A nanobody against a DUF4777 domain-containing protein from Glossina

A lone tryptophan, the only one in the target sequence, sits on a helix at the edge of a site built from hydrophobic side chains, a glycine-containing loop and a few acidic residues. The target is a DUF4777 domain-containing protein from Glossina, possibly just one domain of it, and the binder is a 125-residue nanobody. Every structure here is predicted, and every effect comes from a computed assessment of the interface, not from measurement.

Target sequence: MPVKVSKQIKDVVMRSLKELREPASYAVIVNHIADKTGIHPEVITMWTPRALNTFIQHGFVEKIEDKYQLAQSGRDAQASSDRS

Starting nanobody, numbered sequentially rather than by an antibody scheme: QVQLVETGGGLVQTGGSLRLSCKASGRTFSLYNMGWFRQAPGKERDFVAKINWSGRTITYADSVKGRFTISRDNASNMVYLLMNNLKPEDTAVYYCAADRYVVTAGGDLVRKTYWGQGTQVTVSS

Predicted structure:
């Protein structure tokens, strides 16, 4: 069964990465989303790996060892937004 | 799907206490965020209290904070609302609510909310 990753789901995952502001393991990301949204982890785990992989493929996120973080361009954009 | 049945309503004097119970049918109760709402005659349905799926996050309306306590028991599929120091303003039909998020075939998050039939609470002066 194909599982699509909508813009809404991508936005939830991306927001979590921006709010964490540091490299985070998969478990930390899932827990952060669950705490902020009230979505149960069983639902979050259905789509989070695919969203992260999509971001990696398009250069928005990088995975180093077992942790995920925004790619340099995304960190630069976030730093500029924080100063505005 | 979940079905919700409230019990424990009744007539009570000002300053009294009641405990409302909500029995949820179904094997996925632990996936649901649970809450209580109330509706007085001629008014909109108002939020009272909610407790998330894990039980770690609890929120109360300002008007009941310090007097009401929400709790859940996942082993028995029950949600409770302990109401202390009741006031005439607390008179209403109390509804149990359950919600969860699901993912559509299109990949969208949809919040599904289920309601009980309600139980009457009447606080006399």
């Amino acid at each position: 069964m194909p599982v699509k990753v909508s813009k809404q789901i991508k936005d939830v995952v991306m927001r979590s990465l921006k709010e964490l502001r540091e490299p985070a393991s998969y478990a930390v990301i899932v827990n952060h989303i669950a705490d902020k949204t009230g979505i149960h982890p069983e639902v979050i785990t259905m789509w989070t790996p695919r969203a992260l992989n999509t971001f990696i493929q398009h250069g928005f996120v990088e995975k180093i060892e077992d942790k995920y973080q925004l790619a340099q361009s995304g960190r630069d954009a976030q730093a500029s937004s924080d100063r505005s | 799907q979940v079905q919700l049945v409230e019990t424990g309503g009744g007539l009570v004097q000002t300053g009294g206490s009641l405990r409302l119970s909500c029995k949820a049918s179904g094997r996925t109760f632990s996936l649901y965020n649970m809450g209580w709402f109330r509706q007085a005659p001629g008014k909109e349905r108002d939020f009272v209290a909610k407790i998330n799926w894990s039980g770690r996050t609890i929120t109360y309306a300002d008007s009941v904070k310090g007097r009401f306590t929400i709790s859940r028991d996942n082993a028995s599929n029950m949600v409770y609302l302990l109401m202390n120091n009741l006031k005439p303003e607390d008179t209403a039909v109390y509804y149990c609510a359950a919600d969860r998020y699901v993912v559509t075939a299109g990949g969208d998050l949809v919040r599904k909310t289920y309601w009980g039939q309600g139980t009457q609470v009447t606080v006399s002066s």

At the start, the binder's CDR1 places Leu31 against target His40, while its Asn33 hydrogen bonds to the backbone of target Gly38. In CDR2, Trp53 lies over the target's Gly38, His40 and Pro41, and Arg56 forms a salt bridge with target Asp35. In CDR3, Tyr101 rests on target Ile39, and Leu109 nestles among the target's Gln8, Ile9, Ile39 and that tryptophan, Trp47. The backbones of Gly107 and Leu109 hydrogen bond to target Ser6 and Gln8, respectively. Below, replaced residues always belong to the binder, and their partners to the target.

The first variant combines Tyr101Phe, Ala105Val and Leu109Phe in CDR3, and computed binding goes down. Position 101 loses its hydroxyl, position 105 grows beside Lys4, and a rigid ring replaces the leucine near Ile9 and Trp47. Crowding is plausible, but no reliable pose emerges to show it.

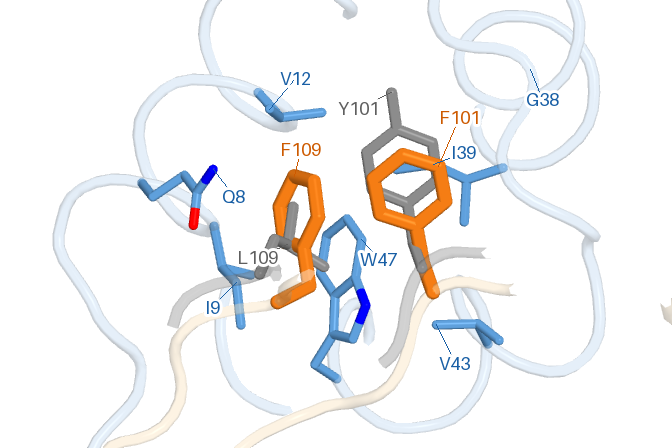
Leu109Phe and Tyr101Phe near target Ile9, Ile39 and Trp47, with old side chains gray, new ones orange and target residues blue. Here and below, any dashes link polar atoms that lie close in one sampled model; some don't hold up in repeat predictions, and the text doesn't count them.

Trp53Tyr with Leu109Thr is predicted to be harmful. The ring that covered His40 and Pro41 shrinks, and a short polar side chain takes over a largely greasy spot. Either could cost packing, and the model cannot place this variant with confidence.

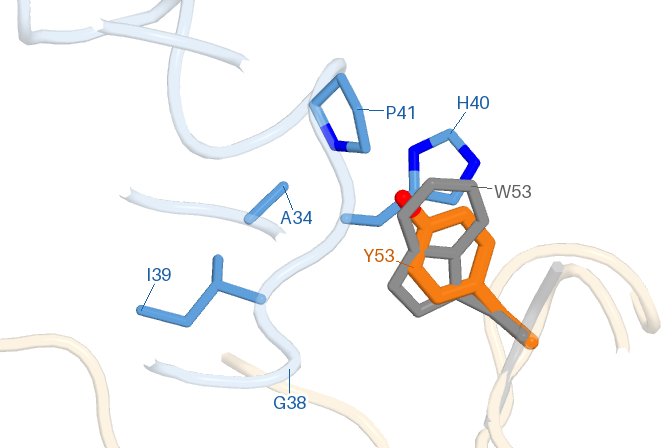
Trp53Tyr, overlaid on the earlier design's pose, near target Gly38, His40 and Pro41.

Arg100Phe and Val103Arg, both in CDR3, are expected to hurt. Arg100 only grazed Val43, and Val103 lightly met Ile9, Val43 and Trp47. A long, charged arginine seems ill suited to those hydrophobic neighbors, though the binding geometry is left uncertain.

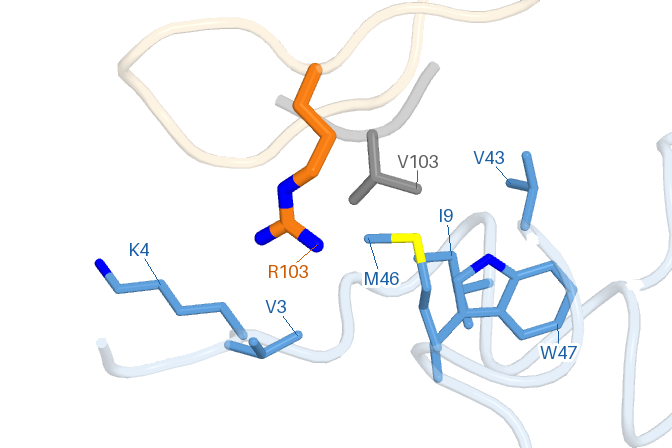
Val103Arg, overlaid on the earlier design's pose, near target Ile9, Val43 and Trp47.

Pairing Asp108Ser with Leu109Val is predicted to diminish binding. Asp108 merely brushed Ser6 and Gln8, so suspicion falls on the valine, which may be too short to reach Leu109's partners. No dependable pose is available to check this.

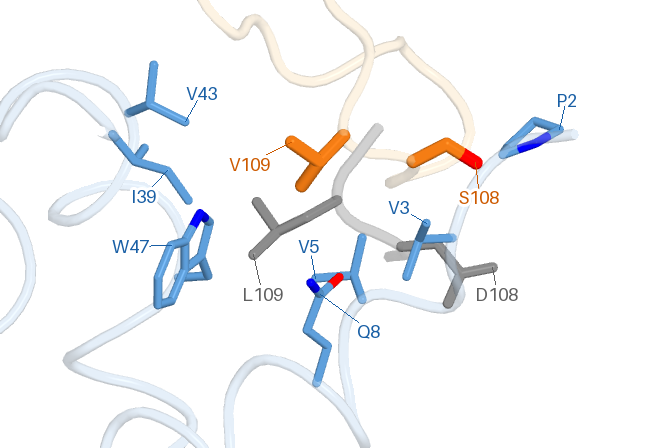
Leu109Val and Asp108Ser near target Gln8, Ile39 and Trp47.

Leu31Arg in CDR1 and Asn52Leu in CDR2 are together predicted to boost binding, and this variant becomes the running best. Arg31 keeps the contact with His40 and adds a salt bridge to Glu42. Asn52 had no stable partner, whereas Leu52 settles against Gly38, as Tyr101 now does too. Glycine leaves its backbone exposed, so a hydrophobic side chain can lie close against it. Either replacement could account for the gain.

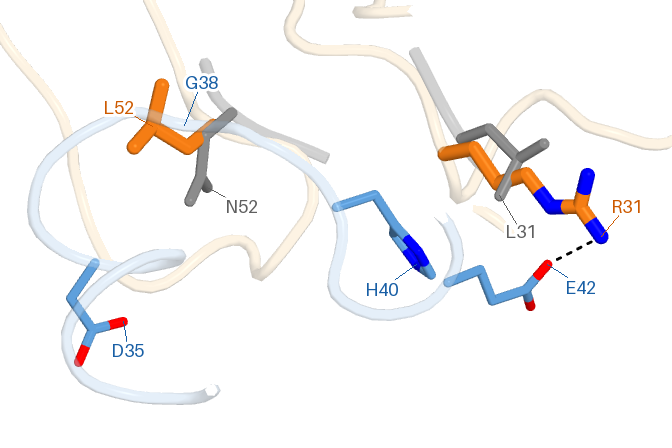
Leu31Arg and Asn52Leu near target Gly38, His40 and Glu42.

With Tyr101Pro and Asp108Glu, computed binding drops sharply and no convincing pose remains. Proline removes the ring that covered Gly38 and Ile39 and constrains the CDR3 backbone. That seems a likelier cause than lengthening the peripheral acid at 108.

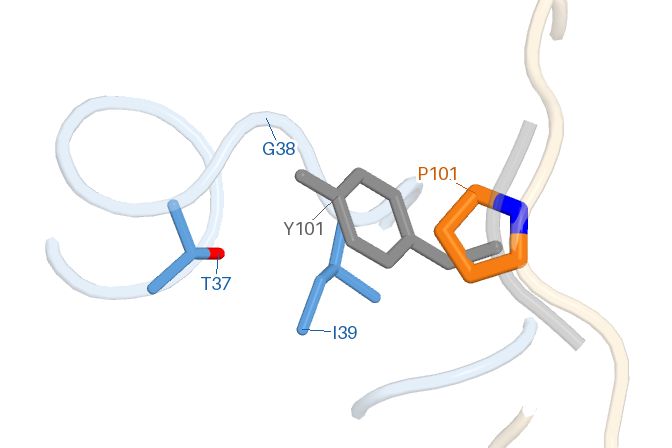
Tyr101Pro near target Thr37, Gly38 and Ile39.

The combination of Leu52Lys, Gly107Ala and Leu109Phe is predicted to be strongly deleterious. It brings a charge to the contact with Gly38, adds a methyl group where the backbone bonds to Ser6, and again enlarges position 109. Without a trustworthy pose, these effects cannot be separated.

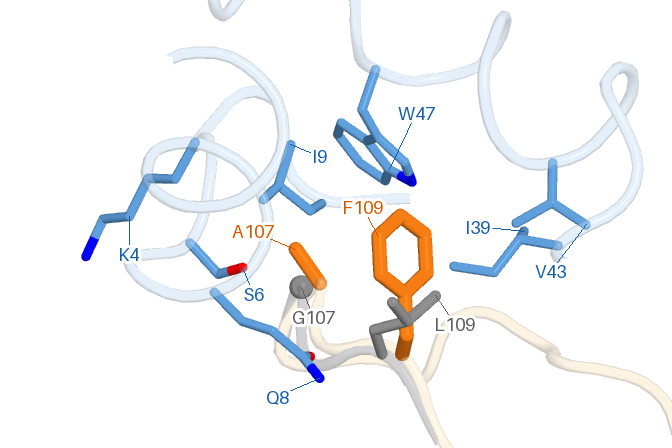
Leu109Phe and Gly107Ala near target Ser6, Gln8, Ile9 and Ile39.

Ser30Asn in CDR1 with Trp53Tyr is predicted to be neutral, so the running best stands. Position 30 skims His40 before and after. Tyr53 retains the packing against Gly38, His40 and Pro41 and also reaches Ala34. Either aromatic ring seems to serve, which points to Leu109Thr as the trouble in the earlier pairing, although the background differs.

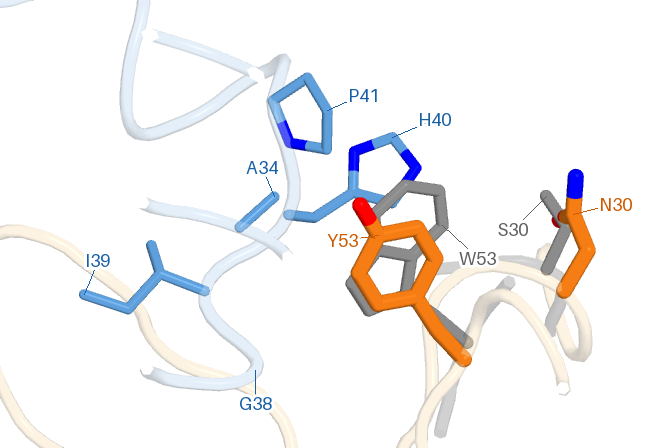
Trp53Tyr and Ser30Asn near target Ala34, Gly38, His40 and Pro41.

Asn33Asp with Leu52Glu is expected to hurt badly. Aspartate cannot donate a hydrogen bond to the Gly38 backbone as asparagine can, and glutamate replaces a hydrophobic contact with that same glycine. Both add negative charge near Asp35. Repulsion is a reasonable guess, but the model finds no firm placement.

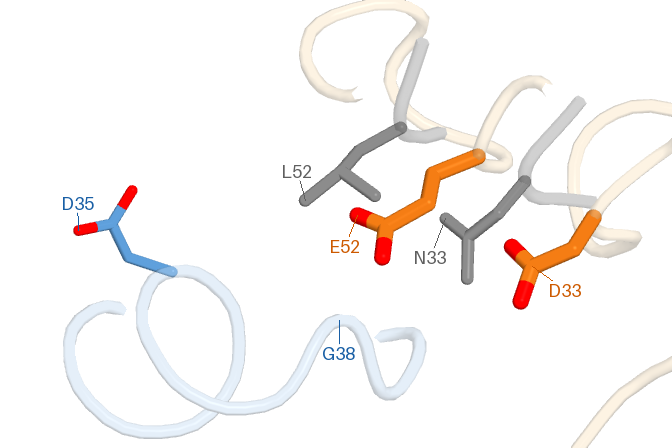
Leu52Glu and Asn33Asp near target Asp35 and Gly38.

Computed binding goes down with Tyr101Asn, Ala105Val and Asp108Phe. Asn101 still meets Ile39 but no longer covers Gly38. Val105 now brushes Lys4 and Phe108 leans on Ser6, yet these additions apparently fail to make up for the missing ring.

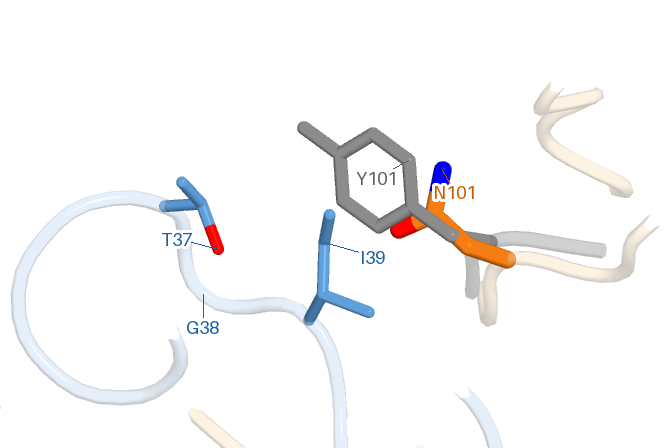
Tyr101Asn near target Thr37, Gly38 and Ile39.

Val103Thr and Gly106Gln in CDR3 are predicted to be beneficial, and both are carried forward. Val103 only skimmed Val43 and Trp47, whereas Thr103 packs against Val3 and Trp47 and hydrogen bonds to the tryptophan. Threonine keeps valine's shape while offering a hydroxyl, a natural partner for an indole NH. Gln106 makes only light contact with Lys4 and Ser6, but neighboring Ala105 gains a backbone-to-backbone hydrogen bond with Lys4. The pair may help by seating the loop more closely.

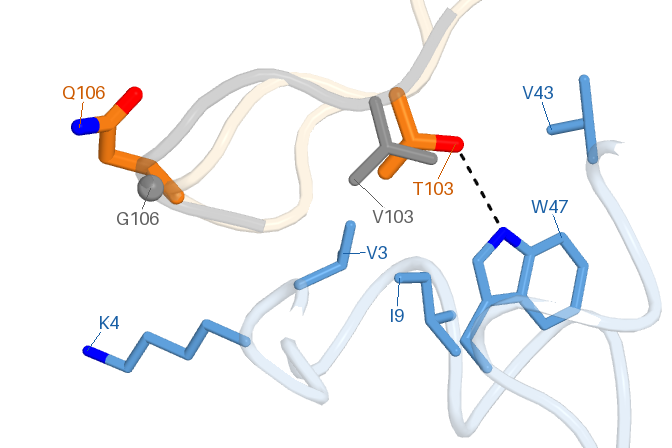
Val103Thr and Gly106Gln near target Val3, Lys4 and Trp47.

Thr103Ile with Asp108Glu is predicted to diminish binding. Ile103 stays against Trp47 but cannot hydrogen bond to it, and trades Val3 for Val43. Glu108 loses the faint contact with Gln8, and the Ala105 bond to Lys4 disappears. The bulkier isoleucine may nudge the loop out of place.

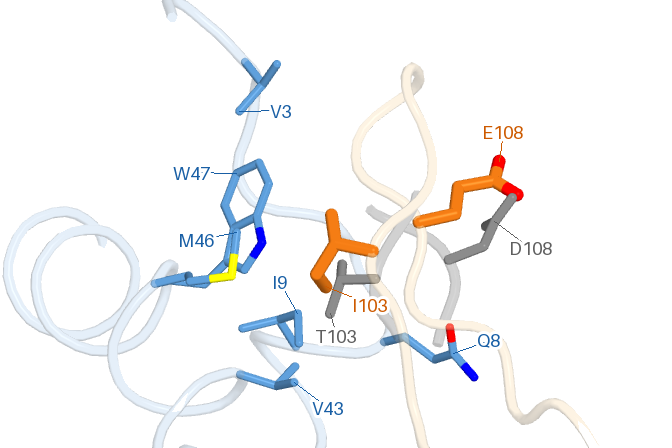
Thr103Ile and Asp108Glu near target Val3, Gln8, Val43 and Trp47.

Leu52Met and Tyr101Ala are predicted to be very harmful. Met52 preserves the contact with Gly38, while Ala101 keeps Ile39 but loses Gly38, and the Ala105 bond to Lys4 is gone again. As with asparagine and proline, removing the large ring at 101 is the likeliest cost.

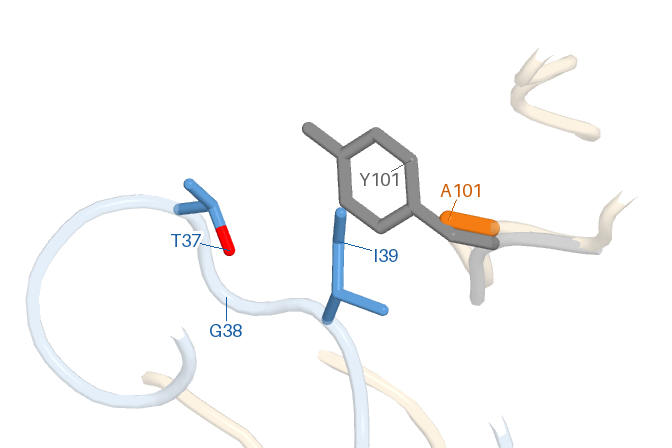
Tyr101Ala near target Thr37, Gly38 and Ile39.

Ala105Leu with Leu109Tyr is expected to hurt. Tyr109 keeps the backbone bond to Gln8 and extends its packing to Ile9 and Val12, while Gly107 and Asp108 gain hydrogen bonds to Ser6. However, Leu105 loses the bond to Lys4, and Thr103 shifts from Val3 to Met46. With so much gained, the contacts do not clearly explain the decline, though the loop's hold on the target's N-terminal stretch may matter.

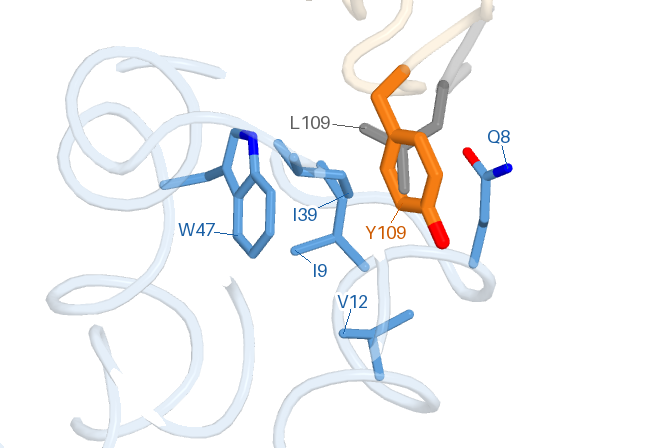
Leu109Tyr near target Gln8, Ile9, Val12 and Ile39.

Arg31Leu, Arg100Tyr and Tyr101Trp are together expected to help, giving a new running best. The restored Leu31 still lies against His40 but gives up the salt bridge to Glu42. Arg100, which by now also pairs with Glu42, becomes a tyrosine that hydrogen bonds to it. Trp101 rests on Ile39 but no longer on Gly38. The contacts alone do not explain the gain. Broader rings may bury more surface, and exposed salt bridges often contribute little.

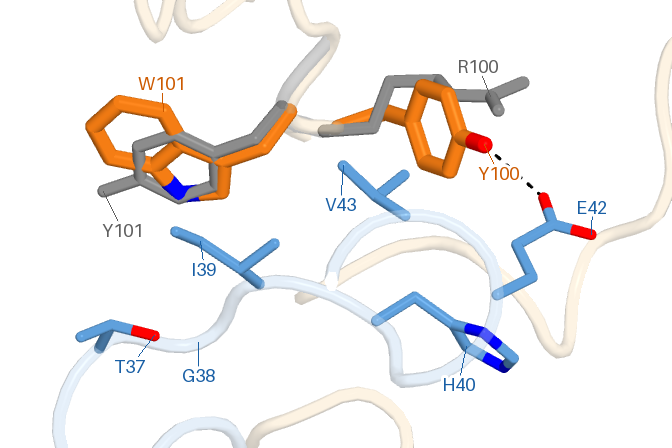
Tyr101Trp and Arg100Tyr near target Ile39, Glu42 and Val43.

Thr103Val with Asp108Asn is predicted to be harmless but brings no gain, and is not kept. Val103 gives up the hydrogen bond to Trp47 while packing against Val3, Val43, Met46 and Trp47, and position 108 still just grazes Gln8. The hydroxyl therefore looks dispensable here, and a compact shape may matter more.

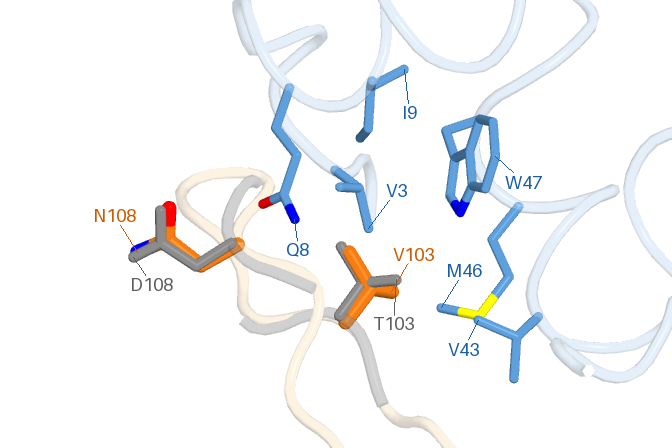
Thr103Val and Asp108Asn near target Val3, Val43, Met46 and Trp47.

Leu31Ile and Ala105Thr leave computed binding essentially unchanged, and the running best stays. Ile31 meets His40 as leucine did, and Thr105 retains the bond to Lys4. That bond uses only backbone atoms, which may be why a modestly larger side chain is tolerated.

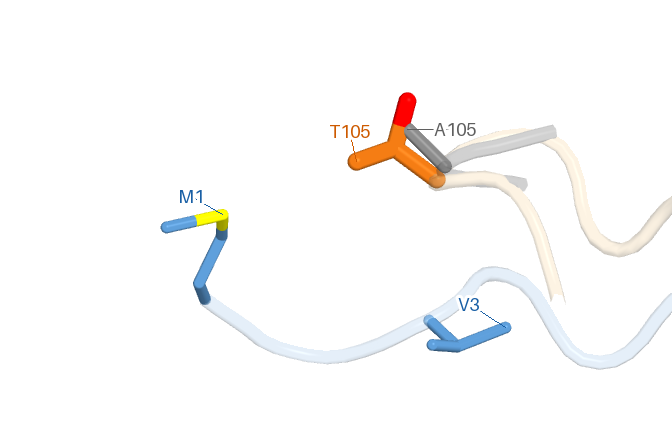
Ala105Thr near target Met1 and Val3.

The best design overall is the one made by Arg31Leu, Arg100Tyr and Tyr101Trp. It differs from the start by Asn52Leu, Arg100Tyr, Tyr101Trp, Val103Thr and Gly106Gln. Its predicted binding is much stronger than the starting design's, and its modelled interface is moderately confident.

Final sequence: QVQLVETGGGLVQTGGSLRLSCKASGRTFSLYNMGWFRQAPGKERDFVAKILWSGRTITYADSVKGRFTISRDNASNMVYLLMNNLKPEDTAVYYCAADYWVTTAQGDLVRKTYWGQGTQVTVSS

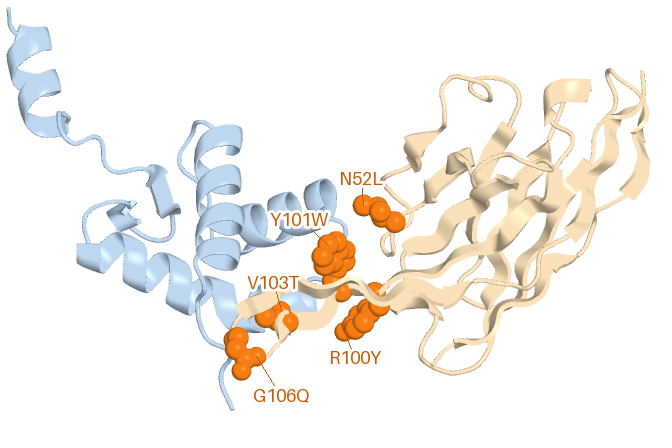
The whole final complex, with the target pale blue, the binder pale orange and side chains that differ from the start as orange spheres.

The predictions favor a binder that covers the target's Gly38 to His40 loop with hydrophobic and aromatic side chains: leucine at 52, tryptophan or tyrosine at 53, a large ring at 101, and leucine or isoleucine at 31. Around these, Asn33 bonds to the Gly38 backbone, Arg56 pairs with target Asp35, and Tyr100 bonds to target Glu42. Beside target Trp47, they favor a compact threonine or valine at 103 and leucine at 109, with a CDR3 backbone free to bond to target Lys4, Ser6 and Gln8, and alanine or threonine at 105.

They disfavor charges at 52, an acid at 33, small residues or proline at 101, larger side chains at 103, and every substitute tried for Leu109. Because the replacements always came in groups, these preferences are inferences, best supported where several variants agree, as at 101 and 109.